# Tuning an antibody against a bacterial acyl carrier protein

The starting design was an antibody Fv, a paired heavy-chain and light-chain variable domain, set against a bacterial acyl carrier protein. Residues are numbered sequentially along each chain, with no antibody numbering scheme.

Target: MLRRFFKRSKTANDKTTSSGTRDASEIQSWILINIGKELGVPGESLDPTDSFTSYGLDSIAGFTLTLDLAEWLDRELPASLFWEYPTVAELAQHLAKEG

Starting design: VH: QVQLVQSGAEVKKPGASVKLSCKASGYTFTNDIANWVRQAPGQGLEWIGRILPVLDATSYAQKFQGRATLTADESTSTAYMELSSLRSEDTAVYFCARASFKYFQERFDYWGQGTLVTVSS VL: DIQMTQSPSSLSASVGDRVTITCRASQSIGSSLNWYQQKPGKAPKLLIYAASNLQSGVPSRFSGSGSGTDFTLTISSLQPEDFATYYCQQFAYVRLTFGQGTKVEIK

Here is the predicted structure of the unmutated complex.
Amino acid sequence: MLRRFFKRSKTANDKTTSSGTRDASEIQSWILINIGKELGVPGESLDPTDSFTSYGLDSIAGFTLTLDLAEWLDRELPASLFWEYPTVAELAQHLAKEG
Amino acid sequence: QVQLVQSGAEVKKPGASVKLSCKASGYTFTNDIANWVRQAPGQGLEWIGRILPVLDATSYAQKFQGRATLTADESTSTAYMELSSLRSEDTAVYFCARASFKYFQERFDYWGQGTLVTVSS
Amino acid sequence: DIQMTQSPSSLSASVGDRVTITCRASQSIGSSLNWYQQKPGKAPKLLIYAASNLQSGVPSRFSGSGSGTDFTLTISSLQPEDFATYYCQQFAYVRLTFGQGTKVEIK
Repeated sequence: MLRRFFKRSKTANDKTTSSGTRDASEIQSWILINIGKELGVPGESLDPTDSFTSYGLDSIAGFTLTLDLAEWLDRELPASLFWEYPTVAELAQHLAKEG
Repeated sequence: QVQLVQSGAEVKKPGASVKLSCKASGYTFTNDIANWVRQAPGQGLEWIGRILPVLDATSYAQKFQGRATLTADESTSTAYMELSSLRSEDTAVYFCARASFKYFQERFDYWGQGTLVTVSS
Repeated sequence: DIQMTQSPSSLSASVGDRVTITCRASQSIGSSLNWYQQKPGKAPKLLIYAASNLQSGVPSRFSGSGSGTDFTLTISSLQPEDFATYYCQQFAYVRLTFGQGTKVEIK
């Protein structure tokens, strides 16, 4: 979408930075908001049980979201994270258990 | 032919900052990743971070988080690395490297010539 | 960060010898490992990518194997131009890491 061709603003993405321990609901909301920004839609319009590929995310978008997520959580994350956990709900639950 | 040409050697005092450049030419593909790797005298390779210039997306090794800043200028095909609060242990040769991102593989197939940064009081 | 540990730190071998260098990851990285060669005063050169794939233009005497945590670079018949330091590098995780290097000296 258009985000791929525009410079990212760290200020817009950093306003919710907090401790490294977050529950699954908070992580899910963050992921949906950032996918929504990538797709140009409100995050609340996305079903967290749909697959990432059903949203139309490509591998570059998934990798970029993984980079953003690793920075937000201050955690070491697999480069292929969004393919290992193919829905937002599964990914958020996984990340909350580890963190 | 892909070439990465880096800026010249730098001599800095502790506490200063340095900004290095890496100009790419012969690039024909989108989504290439610029990486920075350093090597202190007699030591191994140490990854600093990466930037995806089209998206201005960055990530850093934990050791450099907060001290290194990667930027890029797509119009000049130039990547930049700034390192702040320099210390003597930052004395190293700094390389830029190109990685293509395909099938979740990140490999450094082209490298710049390296830039020596010396930090001494 | 994922720790990458190479063995040995250095070795000496004769032209024609079979040379084996190992790299161990602190946790599983699948096959997400690259090997590089670096000669003194030069930038590194990619040899092997994704554990076992030979980079274009690299001689067939170089091969890579392994998955998970244990990886091997093999030079089947050492040549004089193979005097260099060899590094492994993982790309399974967002933060990339290199092994500390293995120096190969020709007797």

The heavy chain sat on a helical face of the target. Its CDR-H2 loop met Phe63 and Thr64, while CDR-H3 laid heavy-chain Phe101 and Phe104 over target Ser59, Ile60, Phe63 and Trp83. The light chain's CDR-L3 ran along the target loop from Glu76 to Ala79, held by side-chain packing and backbone hydrogen bonds.

Every structure and every change in binding described here was computed, and none was checked by measurement. Each step was made on the incumbent, the best design up to that point, and compared with it.

## 1. Heavy-chain Val54→Lys

The predicted call on Val54→Lys was better binding. This CDR-H2 position only grazed target Phe5, both as valine and as lysine. Elsewhere, heavy-chain Arg50 gained contact with target Leu67, and heavy-chain Phe104 with target Phe63. Lysine may suit an exposed rim better than a greasy valine, but its own contacts did not explain the gain. The substitution was carried forward.

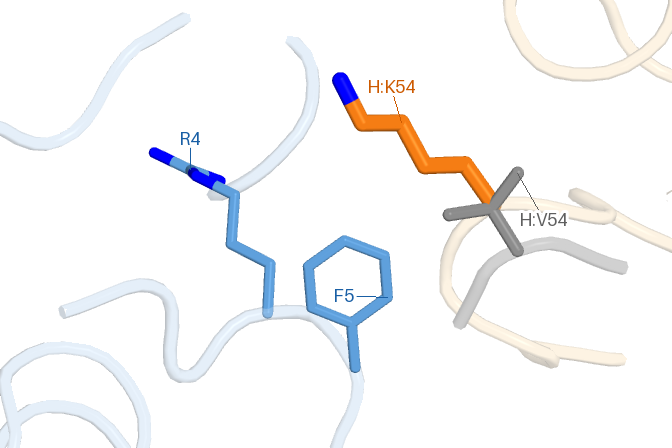
Heavy-chain Val54→Lys near target Arg4 and Phe5, with the old side chain gray, the new one orange and target residues blue. Dashes in these pictures mark polar contacts in a single prediction; the description keeps to bonds found in a majority of the models.

## 2. Heavy-chain Arg50→Ser

After Arg50→Ser, predicted affinity fell far below the incumbent's. The CDR-H2 arginine had rested against target Phe63 and Leu67, and the serine variant could not be placed reliably on the target. Arginine's long stem and flat tip can cover hydrophobic and aromatic surfaces, and serine was probably too short to replace them.

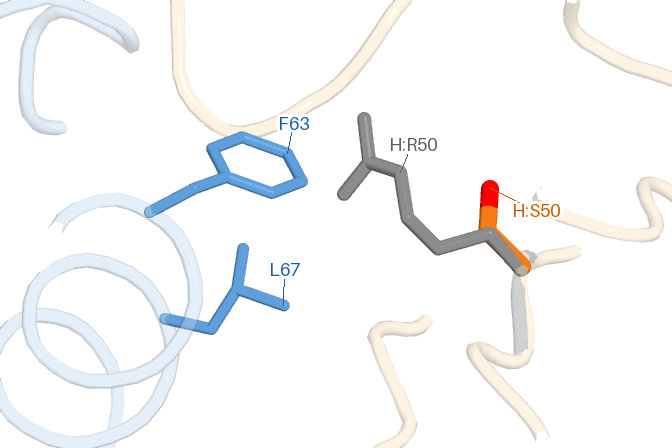
Heavy-chain Arg50→Ser laid onto the earlier pose, with target Phe63 and Leu67.

## 3. Heavy-chain Leu55→Tyr

As a result of Leu55→Tyr, computed affinity increased. Leucine at this CDR-H2 position had touched target Thr64, and tyrosine kept that contact while also reaching Ile60. The broader ring plausibly covered more of the helix's hydrophobic surface. This variant became the incumbent.

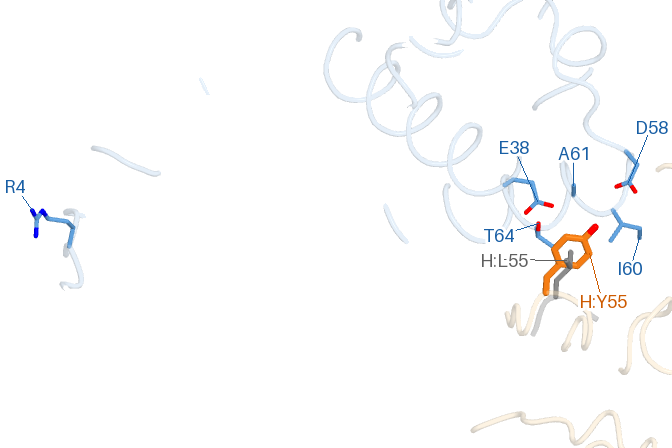
Heavy-chain Leu55→Tyr among target residues including Ile60, Ala61 and Thr64.

## 4. Heavy-chain Phe104→Tyr

The Phe104→Tyr substitution left predicted affinity about the same. In the incumbent, this CDR-H3 ring lay against target Ser80 and Trp83, whereas tyrosine met Ser59 and Trp83. The aromatic contact with tryptophan survived, and the added hydroxyl apparently offered no net benefit. Phenylalanine stayed.

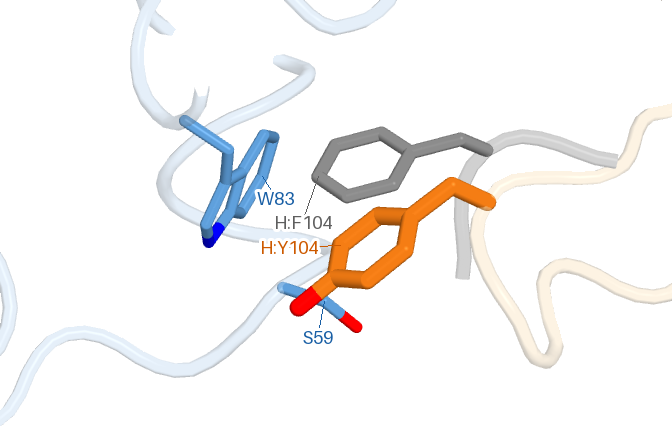
Heavy-chain Phe104→Tyr with target Ser59 and Trp83, the old binder laid onto the new pose.

## 5. Heavy-chain Phe104→Leu and light-chain Tyr93→Arg

Benchmarked against the incumbent, the variant with Phe104→Leu and Tyr93→Arg ranked far lower for predicted binding. No dependable pose emerged. The pair removed the heavy-chain ring beside target Trp83 and the CDR-L3 ring lying on target Glu76, Leu77 and Pro78. Either loss could have mattered, and this step could not separate them.

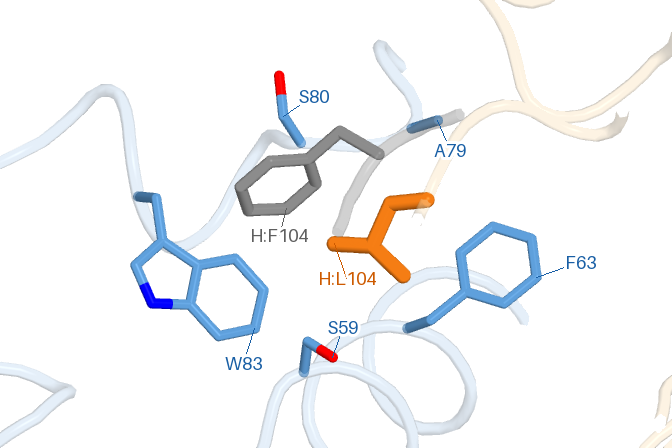
Heavy-chain Phe104→Leu laid onto the earlier pose, near target Phe63, Ser80 and Trp83.

## 6. Light-chain Tyr93→Asn

For Tyr93→Asn alone, the computed call was far worse. Again the model found no convincing arrangement of the complex. Tyrosine had spanned target Glu76 through Pro78, and aromatic rings often stack well on proline. A short, polar asparagine probably could not supply that surface.

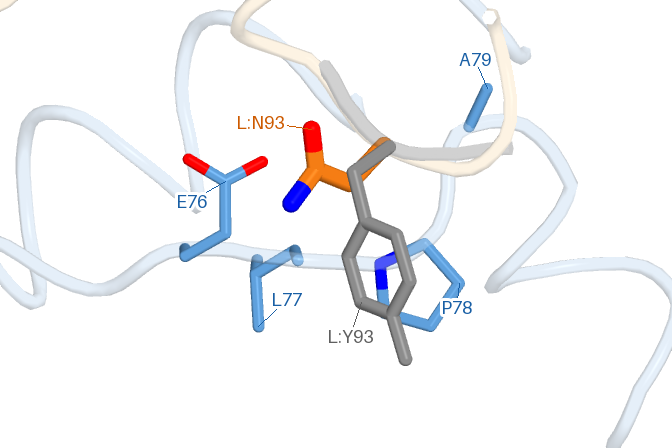
Light-chain Tyr93→Asn laid onto the earlier pose, along target Glu76 to Ala79.

## 7. Light-chain Ala92→Met

Following Ala92→Met, modelled affinity stayed near the incumbent's. Both residues made the same backbone-to-backbone hydrogen bond from CDR-L3 to target Ala79, while nearby light-chain Val94 lost its bond to target Glu76. Methionine seemed to fit without finding a useful partner for its side chain, and it was not kept.

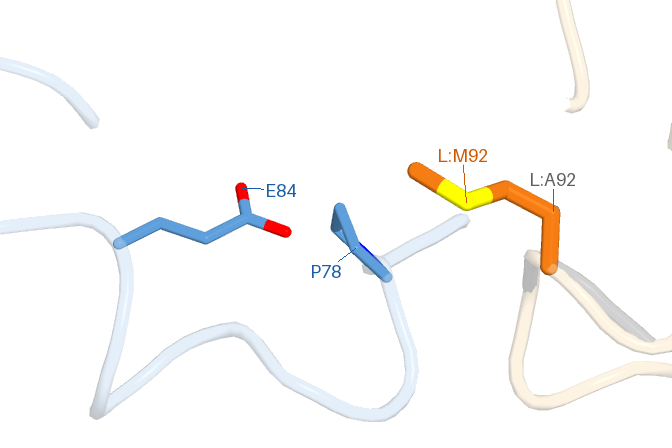
Light-chain Ala92→Met near target Pro78 and Glu84, the old binder laid onto the new pose.

## 8. Heavy-chain Ser59→Trp

With Ser59→Trp, predicted affinity dropped steeply. The CDR-H2 serine had only brushed target Leu67, while tryptophan pressed against both Phe63 and Leu67, and the binder shifted. New contacts formed with target Phe82 and Trp83, but heavy-chain Tyr55, Ala57 and Phe104 came away from target Ile60, Thr64 and Ser80, respectively. The bulky ring likely made room for itself at the expense of a better overall fit.

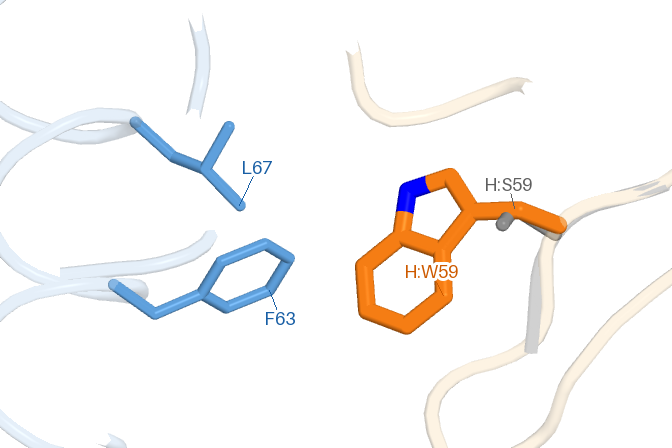
Heavy-chain Ser59→Trp with target Phe63 and Leu67, the old binder laid onto the new pose.

## 9. Heavy-chain Ser59→Ile and light-chain Val94→Asn

Together, Ser59→Ile and Val94→Asn severely compromised predicted affinity. The variant's position on the target was left uncertain. Light-chain Val94 had touched target Leu67 and formed backbone hydrogen bonds with Glu76 and Leu77. Isoleucine may have crowded Leu67, or asparagine may have been too polar beside it, but neither could be singled out.

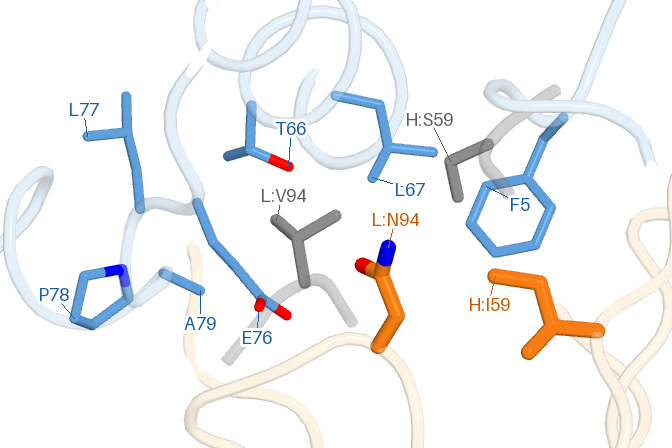
Light-chain Val94→Asn and heavy-chain Ser59→Ile, with target residues including Leu67, Glu76 and Leu77.

## 10. Light-chain Val94→Ala

Against the incumbent, the Val94→Ala variant ranked far lower for computed binding. It too lacked a trustworthy pose. Alanine retains the backbone groups that bonded to the target loop, so the result pointed to the side chain. Valine's branched methyl groups probably filled space against target Leu67 and helped hold that backbone in position.

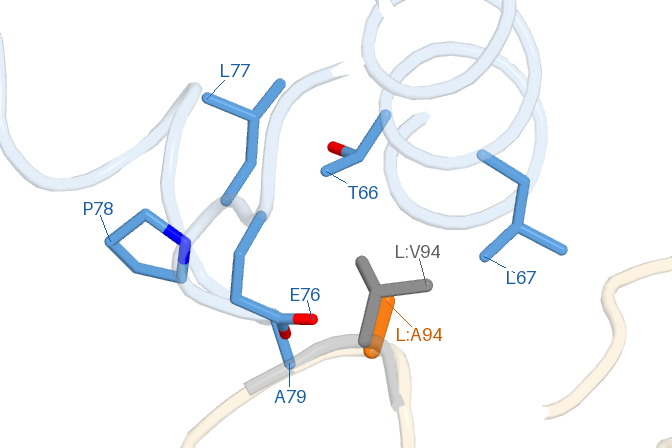
Light-chain Val94→Ala laid onto the earlier pose, near target Leu67 and Glu76 to Ala79.

## 11. Heavy-chain Asp109→Glu and light-chain Ala92→Tyr

On Asp109→Glu with Ala92→Tyr, the prediction came out better. Heavy-chain position 109, in CDR-H3, had no lasting target contact either way. Light-chain Tyr92 kept the backbone bond to target Ala79, lay against Pro78 and hydrogen-bonded to Glu84.

The surroundings adjusted too. Heavy-chain Asn31 met target Ile60, and heavy-chain Gln62 bonded to target Asp74. Light-chain Asp1 gained a backbone hydrogen bond to target Glu76, while light-chain Val94 and Arg95 lost theirs. Tyrosine's ring and hydroxyl offered a plausible explanation for the gain, but neither substitution was tested alone. Both were carried forward.

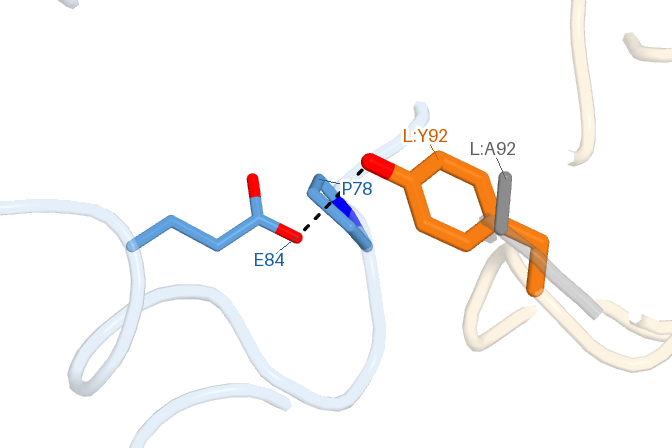
Light-chain Ala92→Tyr with target Pro78 and Glu84.

## 12. Heavy-chain Tyr55→Arg and light-chain Tyr93→Ala

Expected affinity decreased following Tyr55→Arg and Tyr93→Ala. Heavy-chain Tyr55 had been touching target Leu2 and Ile60. Arginine kept Ile60, formed a salt bridge with Glu38 and hydrogen-bonded to Thr64. Light-chain Ala93 retained target Glu76 but lost Leu77 and Pro78, and the hydrogen bonds around Glu76 reverted to their earlier arrangement. The new polar contacts apparently did not offset the lost packing, although arginine's own effect remained unknown.

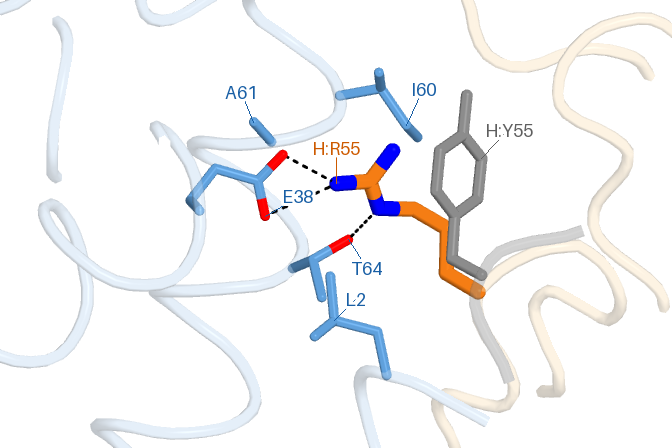
Heavy-chain Tyr55→Arg with target Leu2, Glu38, Ile60, Ala61 and Thr64.

## 13. Heavy-chain Glu106→Tyr

As a result of Glu106→Tyr, modelled affinity declined. The CDR-H3 glutamate had skimmed target Phe63, and tyrosine found no consistent partner. Heavy-chain Phe104 lost contact with target Ser59, and the bond from heavy-chain Gln62 to target Asp74 disappeared. An indirect disturbance of the loop was possible, but the contacts gave no clear cause.

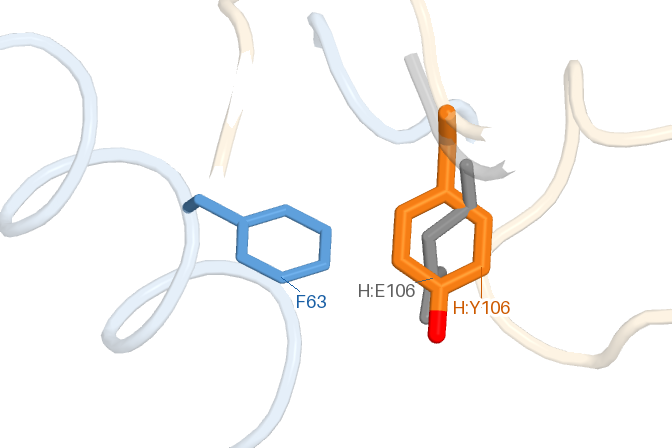
Heavy-chain Glu106→Tyr near target Phe63.

## 14. Light-chain Leu33→Val

The Leu33→Val substitution essentially spared predicted affinity. Neither side chain at this CDR-L1 position engaged the target, and leucine was retained. Heavy-chain Gln62 lost its bond to target Asp74 here as well, suggesting that this bond mattered little by itself.

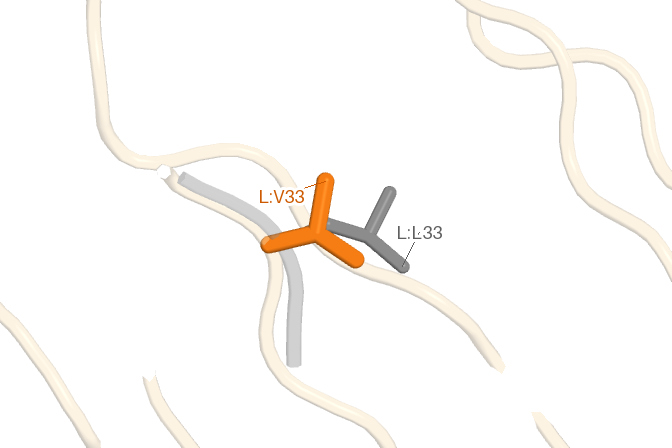
Light-chain Leu33→Val, with no target residue close enough to be drawn.

## 15. Light-chain Tyr93→Asn, with Tyr92 present

Benchmarked against the updated incumbent, Tyr93→Asn ranked far lower for predicted binding. This time a pose emerged, but it had shifted. Asparagine touched only target Glu76, giving up Leu77 and Pro78, and across the interface heavy-chain Arg50 came off target Leu67. The neighboring light-chain Tyr92 evidently could not stand in for the missing ring.

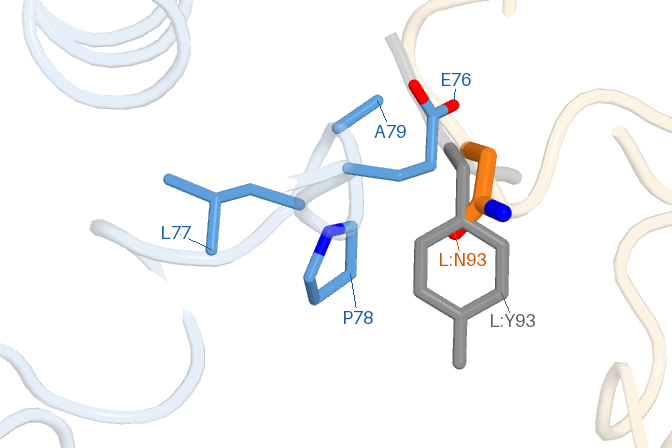
Light-chain Tyr93→Asn beside target Glu76, Leu77, Pro78 and Ala79.

## 16. Heavy-chain Ile33→Phe

The computed call on Ile33→Phe was worse. The CDR-H1 isoleucine had made only glancing contact with target Phe63, whereas phenylalanine settled against it, and heavy-chain Gln62 again lost its bond to target Asp74. The contacts alone did not account for the decline. One possibility was crowding, since heavy-chain Arg50, Leu52, Phe101 and Phe104 already surrounded that target ring.

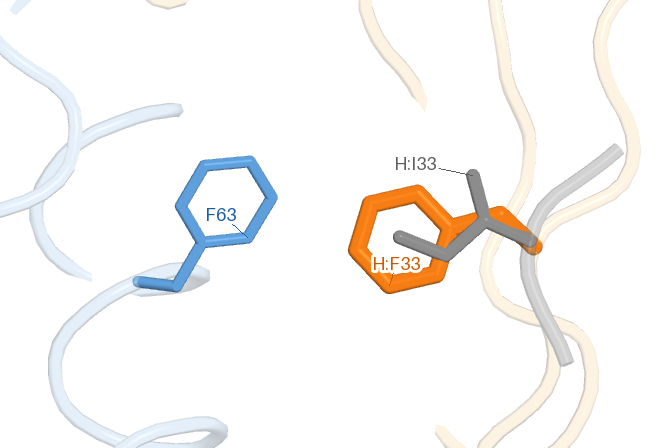
Heavy-chain Ile33→Phe beside target Phe63.

## 17. Light-chain Tyr93→Ile

Following Tyr93→Ile, predicted affinity decreased relative to the incumbent. Isoleucine held on to target Glu76 and Leu77 but missed Pro78, and heavy-chain Arg50 and Ser59 both lost contact with target Leu67. The penalty was smaller than with asparagine, suggesting that hydrophobic bulk did part of tyrosine's job, while reaching the proline took the ring.

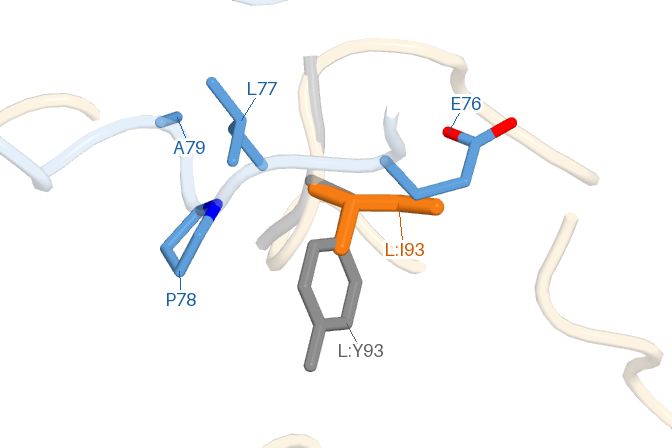
Light-chain Tyr93→Ile along target Glu76 to Ala79.

## What this target wants from a binder

The best design was the incumbent from step 11, carrying heavy-chain Val54→Lys, Leu55→Tyr and Asp109→Glu, plus light-chain Ala92→Tyr. Its predicted binding was far better than the starting design's, and its interface was modelled with confidence.

Final design: VH: QVQLVQSGAEVKKPGASVKLSCKASGYTFTNDIANWVRQAPGQGLEWIGRILPKYDATSYAQKFQGRATLTADESTSTAYMELSSLRSEDTAVYFCARASFKYFQERFEYWGQGTLVTVSS VL: DIQMTQSPSSLSASVGDRVTITCRASQSIGSSLNWYQQKPGKAPKLLIYAASNLQSGVPSRFSGSGSGTDFTLTISSLQPEDFATYYCQQFYYVRLTFGQGTKVEIK

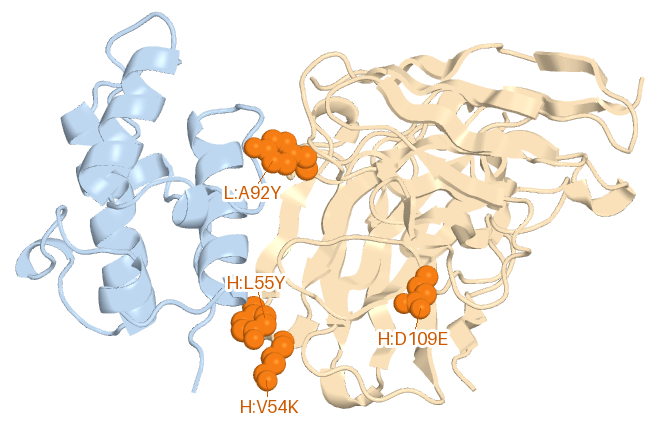
The whole final complex, with the target pale blue, the binder pale orange and side chains that differ from the start as orange spheres.

On the target's helical face, the predictions favored broad coverage of Ile60, Phe63 and Leu67. That meant a long arginine at heavy-chain 50 and tyrosine over leucine at heavy-chain 55, alongside heavy-chain Leu52 and Phe101, which were never varied. At heavy-chain 104, either phenylalanine or tyrosine suited target Trp83. Lysine was preferred to valine at heavy-chain 54, for unclear reasons.

Along the target loop from Glu76 to Ala79, the predictions favored backbone pairing supported by well-fitted side chains: tyrosine at light-chain 93 to reach target Pro78, and valine at light-chain 94 against target Leu67. Tyrosine at light-chain 92 added contacts with target Pro78 and Glu84, though its predicted benefit was seen only together with heavy-chain Glu109.

The predictions argued against shrinking heavy-chain Arg50 or light-chain Tyr93 and Val94, and against adding rings at heavy-chain 33, 59 or 106. They favored keeping heavy-chain 59 small and the existing packing around target Phe63 and Leu67 intact, even when a larger side chain offered more contact.